# Designing a minibinder for a Flavobacteriaceae thioredoxin

The target is a thiol reductase thioredoxin from Flavobacteriaceae: MFICCLILFLGCKEPKEEILIGKTTELELRQAPFSSWYLPNYEHYKIDGEEIMIIKPLLNDVEIKIFMGSWCSDSKREIPKFFKIMDRLDYSLKNIELISMDREKTTPENYEDGLNITNVPTFIFYKNGEELNRVVEHPIASLEKDMIKILTSKEYKHAYSE

The starting binder is: QQHHEDEEEEEEIEELEDFLEILEERLDDSNDPDIEEAVENIEEILERRYRRRGGGEGEEELEALARRRRRRRRRRQQQ

Predicted complex (target, then binder):
């Protein structure tokens, strides 16, 4: 009896427009319903080990702010790759602020104010409180290669640079 | 297709050499141990790539890399 009620409850809640809003943890992405895209995309991404070695020492004293939309296919594609990279780097997640936006790319607390967030995902890299550069929507070559350019101060133009 | 793969490796080596030059310049301006570690890691990667290439060309590249390391060490000791 109770098994049938439980199955019906789970099956009847399909039209989910549930989206994440505000400060978000990577752990939340590993939970349903977001795990349905997060876990496979995380698992299937192939890391470049040589580029990881270059990135790792350059991330000291770097903080990262990320804007995403759990409704956005570009965020569903790139966010899992990014966290897999950061896990391979043993980078402390306490230095990452992940913020989920609504479909209008706003947050109730206006976390995006002054940051010119035009597309999601956006990954902003800071050192000593100053923005180094950002990846906007998708990398130019790969997340690893783009990060190396940003962290080495090589000239970098993201997908929406003029 | 071996010719195509050789071109891709050459481009990757050139990119690594460009990153090395940039980081060496930053290391000359500071004693940042994080930049020094990144320099060493790129040099290890380049060393493996040059050894994989082999022959006389690979040996010349390995020796050039060793001279570059020695020059950098001398400059830093004078600071």
């Amino acid at each position: 009896m109770f098994i049938c009620c439980l199955i019906l409850f789970l099956g009847c809640k399909e039209p989910k427009e549930e989206i994440l809003i505000g400060k978000t943890t990577e752990l939340e992405l590993r939970q349903a319903p977001f795990s349905s895209w997060y876990l496979p995309n995380y698992e299937h991404y192939k890391i470049d080990g040589e580029e990881i070695m270059i990135i790792k020492p350059l991330l000291n004293d770097v903080e990262i702010k990320i804007f995403m939309g759990s409704w956005c296919s570009d965020s569903k594609r790139e966010i899992p790759k990014f966290f897999k990279i950061m896990d391979r780097l043993d980078y402390s997640l306490k230095n990452i602020e992940l913020i989920s936006m609504d479909r209008e790319k706003t947050t109730p607390e206006n976390y995006e104010d002054g940051l010119n967030i035009t597309n999601v995902p956006t990954f902003i890299f800071y050192k000593n409180g100053e923005e180094l550069n950002r990846v906007v929507e998708h990398p130019i070559a790969s997340l690893e290669k783009d990060m190396i350019k940003i962290l080495t101060s090589k000239e970098y133009k993201h997908a929406y640079s003029e | 297709q071996q010719h195509h793969e050789d071109e891709e490796e050459e481009e990757e080596i050139e990119e690594l050499e460009d990153f090395l030059e940039i980081l060496e310049e930053r290391l000359d301006d500071s004693n940042d141990p994080d930049i020094e570690e990144a320099v060493e890691n790129i040099e290890e990667i380049l060393e493996r790539r040059y050894r994989r290439r082999g022959g006389g060309e690979g040996e010349e590249e390995l020796e050039a890399l060793a001279r570059r390391r020695r020059r950098r060490r001398r400059r830093r000791q004078q600071q």

All structures and binding effects here are computed, and only experiments could confirm them.

## Contacts along the binder's first two helices

What does Glu15Lys + Asp18Met do to the starting binder, the initial baseline? In its first helix, Glu15 grazes target Lys145 and Lys149, while Asp18 has no stable partner.

Predicted binding is weaker, so the baseline stays. Lys15 rests against target Lys145, and Met18 finds no partner. Placing a positive charge beside target lysines may be the cost.

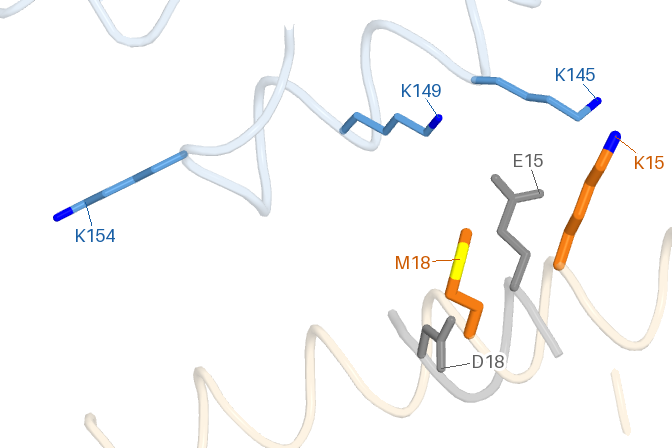
Glu15Lys + Asp18Met near target Lys145, Lys149 and Lys154, with old side chains gray, new ones orange and target residues blue. Dashes in these pictures mark polar contacts in a single prediction; the text goes by what most predictions agree on, which may be fewer bonds.

How does Arg26Glu + Ala38Leu fare? Arg26 hydrogen-bonds to the backbone of target Leu151, and Ala38, in the second helix, sits against target Leu58.

The pair underperforms in silico and is dropped. Glu26 loses the bond, while Leu38 reaches target Ile54, Pro57 and Leu58. The binder shifts, breaking Phe19's contacts with target Ile148 and Lys149, and Leu23's with Thr152. The bulkier leucine may lever the first helix away.

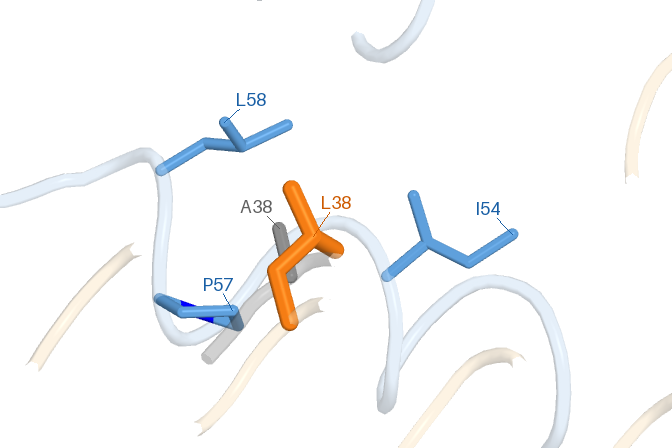
Ala38Leu beside target Ile54, Pro57 and Leu58.

What happens with Ala38Met alone, at the same contact with target Leu58?

Predicted binding is much weaker, and the edit is discarded. The variant has no reliable docked position, suggesting too little room for a long side chain.

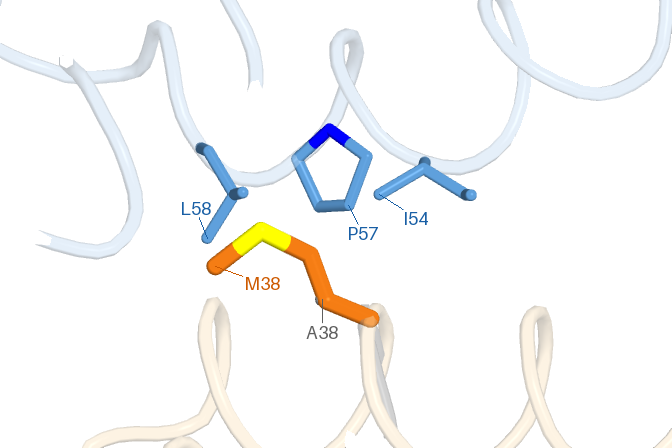
Ala38Met overlaid on the baseline's pose, with target Ile54, Pro57 and Leu58.

What is the effect of Arg49Met? Arg49, in the second helix, forms a salt bridge with target Glu50.

The edit is predicted to impair binding and is not kept. Uncharged Met49 has no lasting contact. Binder Arg48 pairs with target Glu50 instead, apparently without making up the loss.

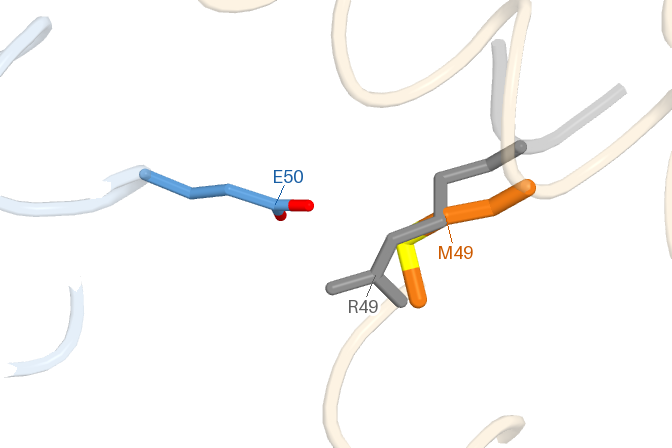
Arg49Met near target Glu50.

How does Ile22Val + Arg26Lys compare? Ile22 lies against target Thr152 and Lys154, near Arg26's bond to target Leu151.

The pair is predicted to be tolerated, without displacing the baseline. Val22 only brushes target Thr152, while Lys26 rests on that residue and hydrogen-bonds to its backbone. This edge seems adaptable, although the edits could offset each other.

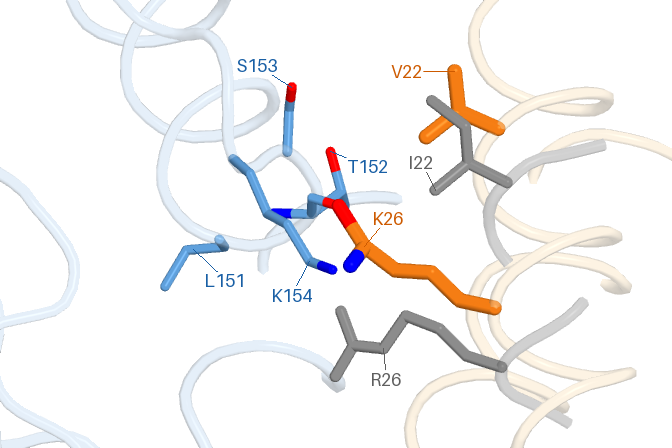
Ile22Val + Arg26Lys with target Leu151, Thr152, Ser153 and Lys154.

## The target helix bearing Glu50, Ile54 and Pro57

What follows from Glu37Ala + Ile42Tyr? In the second helix, Glu37 leans on target Pro57 and Ile42 on target Ile54.

The predicted effect is strongly negative, and the baseline stands. No dependable binding arrangement emerges. Tyrosine may crowd the hydrophobic contact, but the loss of Glu37 could also contribute.

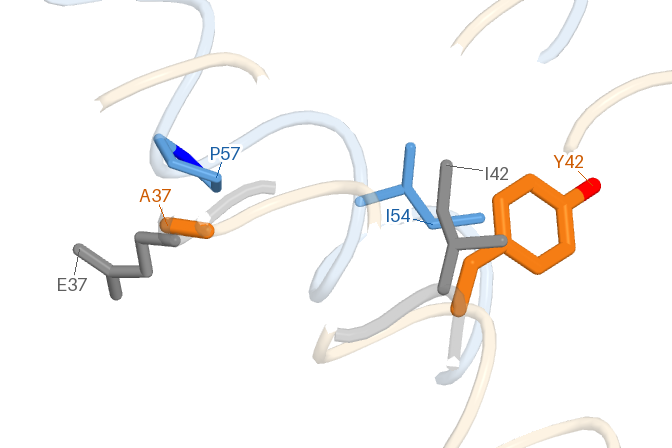
Glu37Ala + Ile42Tyr with target Ile54 and Pro57.

And Glu37Tyr by itself, next to target Pro57?

It is predicted to be highly damaging and is set aside. Tyr37 still touches the proline, and aromatic rings often suit such a partner, so the contacts do not explain the loss.

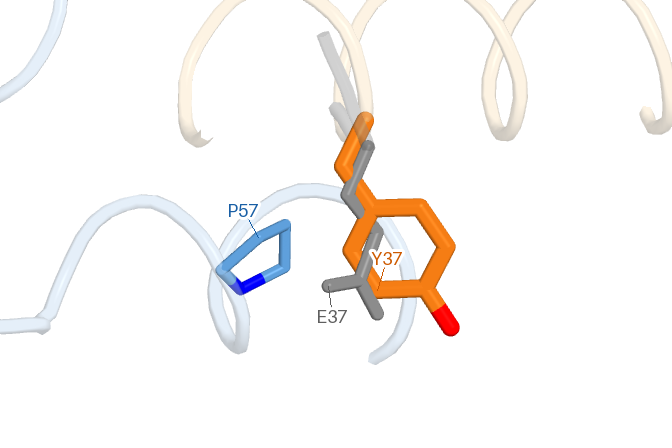
Glu37Tyr beside target Pro57.

What does Leu16Phe + Arg49Val bring? Leu16, in the first helix, just reaches target Ile54, and Arg49 pairs with target Glu50.

Predicted binding is weaker, leaving the baseline unchanged. Phe16 now lies against target Glu51 and Ile54, but Val49 has no partner. As with Arg49Met, binder Arg48 takes over the salt bridge. Losing Arg49 is a plausible shared cause, and phenylalanine's own effect remains unknown.

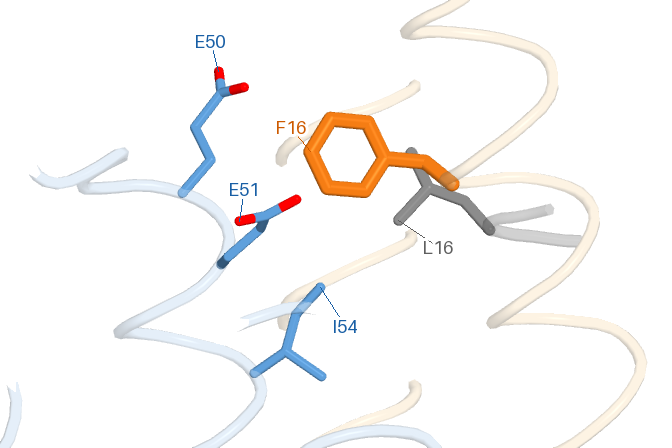
Leu16Phe near target Glu50, Glu51 and Ile54.

How does Ile42Phe perform at the contact with target Ile54?

It underperforms badly in silico and is dropped. Phe42 still touches target Ile54, so no lost partner explains the result. Together with the Tyr42 variant, this suggests that a rigid ring fits less well than branched isoleucine.

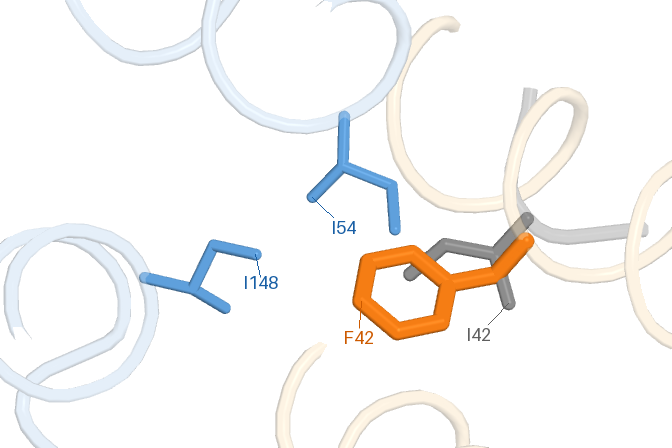
Ile42Phe with target Ile54 and Ile148.

What about Glu44Ala + Ile45Tyr? In the second helix, Glu44 skims target Met53, while Ile45 sits against target Glu50 and Ile54.

Predicted binding is far weaker, and neither edit is kept. Ala44 has no stable contact, and Tyr45 retains target Glu50 but loses Ile54. That missing hydrophobic contact is the likelier cause, though the edits are not separated.

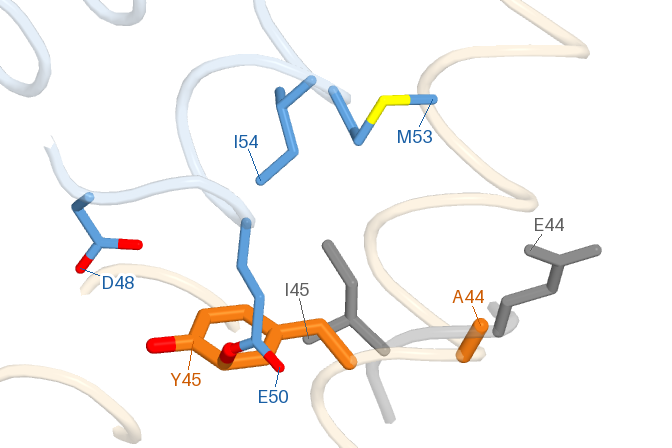
Glu44Ala + Ile45Tyr with target Asp48, Glu50, Met53 and Ile54.

## The margins and the second helix's binding face

What does Asp18Gly do at a first-helix position with no regular target contact?

Predicted binding is essentially unchanged, so the baseline remains. Gly18 also has no partner. Glycine can destabilize helices, but no net cost appears here.

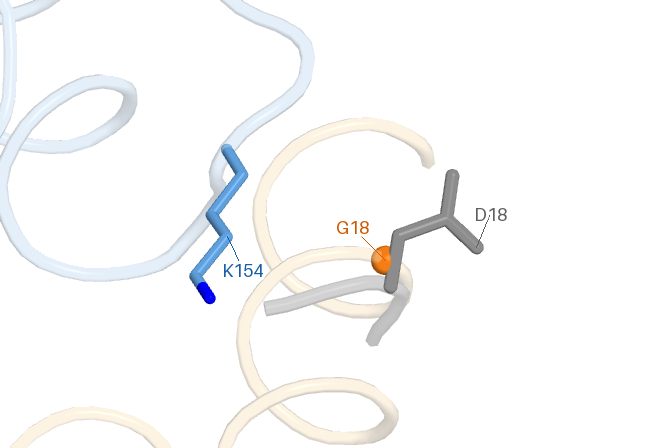
Asp18Gly near target Lys154.

How does Arg48Leu fare? Arg48 makes only glancing contact with target Glu50 and Met53.

The edit is predicted to be tolerated but is not adopted. Leu48 has no persistent contact. With Arg49 still available to pair with target Glu50, the neighboring arginine appears dispensable.

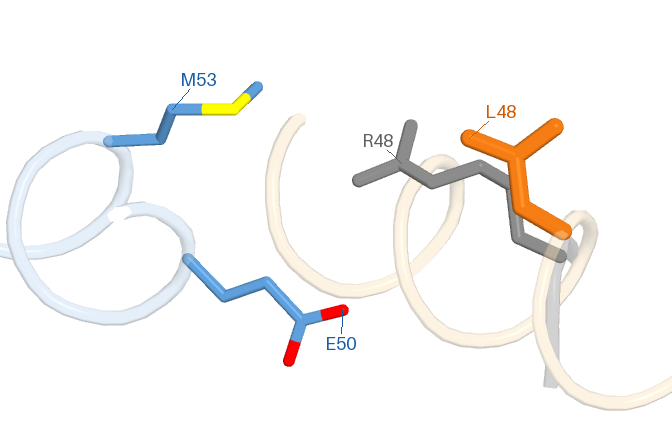
Arg48Leu near target Glu50 and Met53.

What comes of Ile45Arg, where isoleucine touches target Glu50 and Ile54?

The edit is predicted to impair binding severely and is discarded. The binder finds no convincing placement. Although acidic target residues lie nearby, a long, charged side chain probably cannot replace isoleucine's compact fit against Ile54.

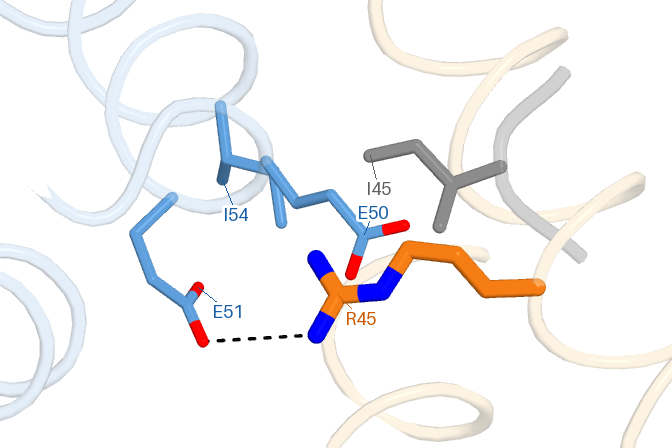
Ile45Arg with target Glu50, Glu51 and Ile54.

How does Ala38Arg + Arg49Lys compare? The original residues contact target Leu58 and Glu50, respectively.

The predicted effect is strongly negative, so the starting design is still the baseline. The docking is again uncertain. Lysine preserves the charge at 49, making Arg38 the likelier problem, in keeping with the other enlargements of Ala38.

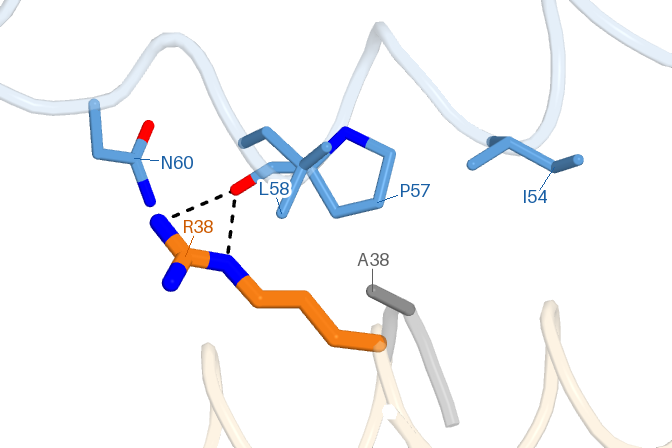
Ala38Arg with target Ile54, Pro57, Leu58 and Asn60.

## The target's lysine-rich helix and neighboring polar sites

What does Arg26Ser + Gln77Ala do? Arg26 bonds to target Leu151's backbone, while Gln77, in the third helix, has no steady partner.

Predicted binding is stronger, and this variant becomes the baseline. Ser26 only grazes target Thr152, and Ala77 remains without a partner. Elsewhere, binder Glu15 gains a salt bridge with target Lys145, and Phe19 also reaches that lysine, while Asn41 stops packing against target Met53. The first helix may seat better, but neither edit can be credited alone.

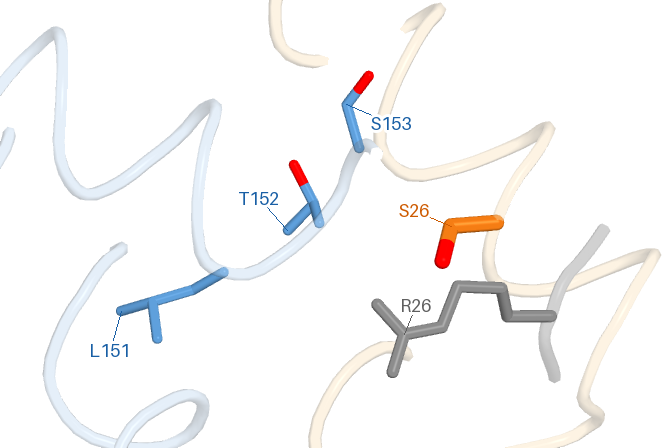
Arg26Ser near target Leu151, Thr152 and Ser153.

How does Phe19Val + Ile35Leu affect this baseline? Phe19 spreads across target Lys145, Ile148 and Lys149, and Ile35, in the second helix, lightly touches target Leu58.

The pair is predicted to be very damaging and is dropped. Val19 retains only target Ile148, while Leu35 still just reaches Leu58. Valine is probably too small to cover the lysines' hydrocarbon stems, though Leu35 may contribute.

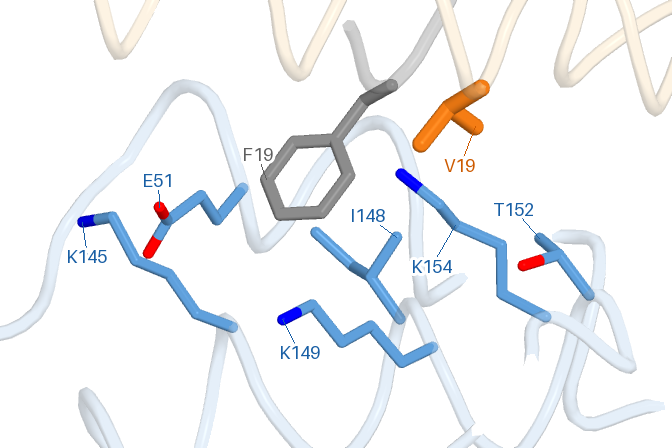
Phe19Val with target Lys145, Ile148 and Lys149 among the surrounding residues.

What happens with Asp34Arg + Ile45Asn? Asp34, in the second helix, hydrogen-bonds to target Asn60, while Ile45 meets target Glu50 and Ile54.

Predicted binding is much weaker, and the baseline holds. Arg34 trades that bond for bonds to the backbones of target Leu58 and Leu151, but approaches positively charged Lys127. Asn45 bonds to target Glu50 and touches Met53, giving up Ile54. Repulsion and lost hydrophobic contact may outweigh the new hydrogen bonds.

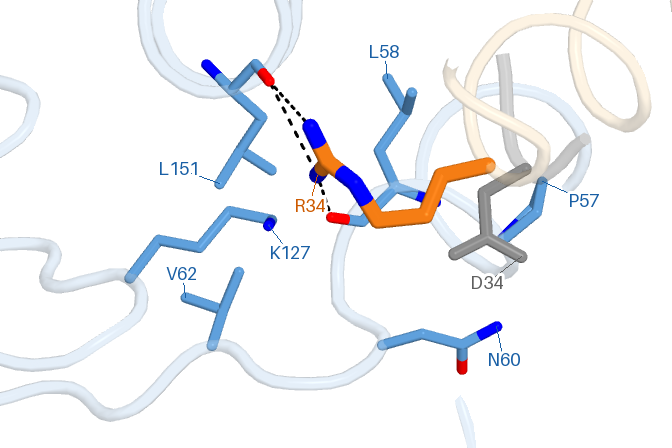
Asp34Arg with target Leu58, Asn60, Lys127 and Leu151 among its neighbors.

What is the effect of Glu12Lys? Glu12, in the first helix, has no consistent target contact.

The edit is predicted to improve binding and is carried forward. Lys12 forms salt bridges with target Asp48 and Glu51. Matching this acidic patch apparently outweighs the like charge of nearby target Lys145.

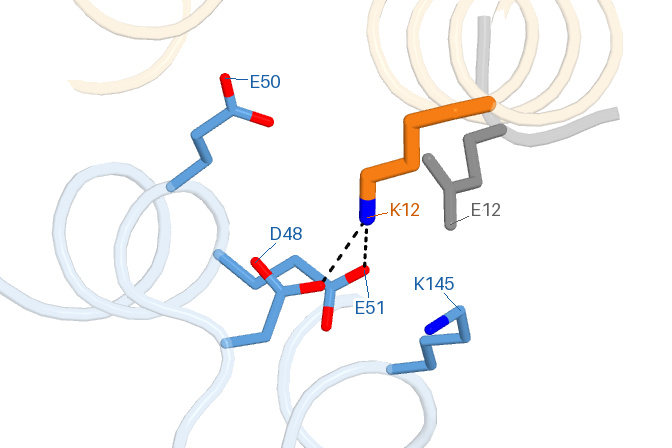
Glu12Lys with target Asp48, Glu50, Glu51 and Lys145.

## What this target wants from a binder

The best design combines Glu12Lys + Arg26Ser + Gln77Ala, with a confidently modelled interface and much stronger predicted binding than the start: QQHHEDEEEEEKIEELEDFLEILEESLDDSNDPDIEEAVENIEEILERRYRRRGGGEGEEELEALARRRRRRRRRRAQQ

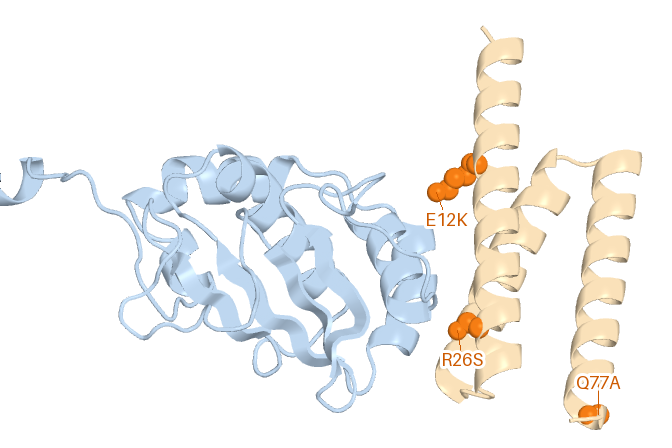
The final complex, with the target pale blue, the binder pale orange and changed side chains as orange spheres.

The predictions favor a closely fitted hydrophobic center: small Ala38 against target Leu58, branched Ile42 and Ile45 against target Ile54, and broad Phe19 across target Lys145, Ile148 and Lys149.

Around it, they favor complementary charges: binder Lys12 by target Asp48 and Glu51, Glu15 by Lys145, and Arg49 by Glu50. Binder Glu37 is best retained against target Pro57. In the final model, binder Asp34 hydrogen-bonds to target Asn60, Asn41 to the backbone of Met53, and Ser26 to that of Thr152, while Asp32 pairs with Lys127. Binder positions 18 and 48 appear more permissive.

The predictions argue against enlarging Ala38, placing aromatic rings at 37, 42 or 45, making 45 polar, shrinking Phe19 or neutralizing Arg49, although several of these lessons rest on paired edits.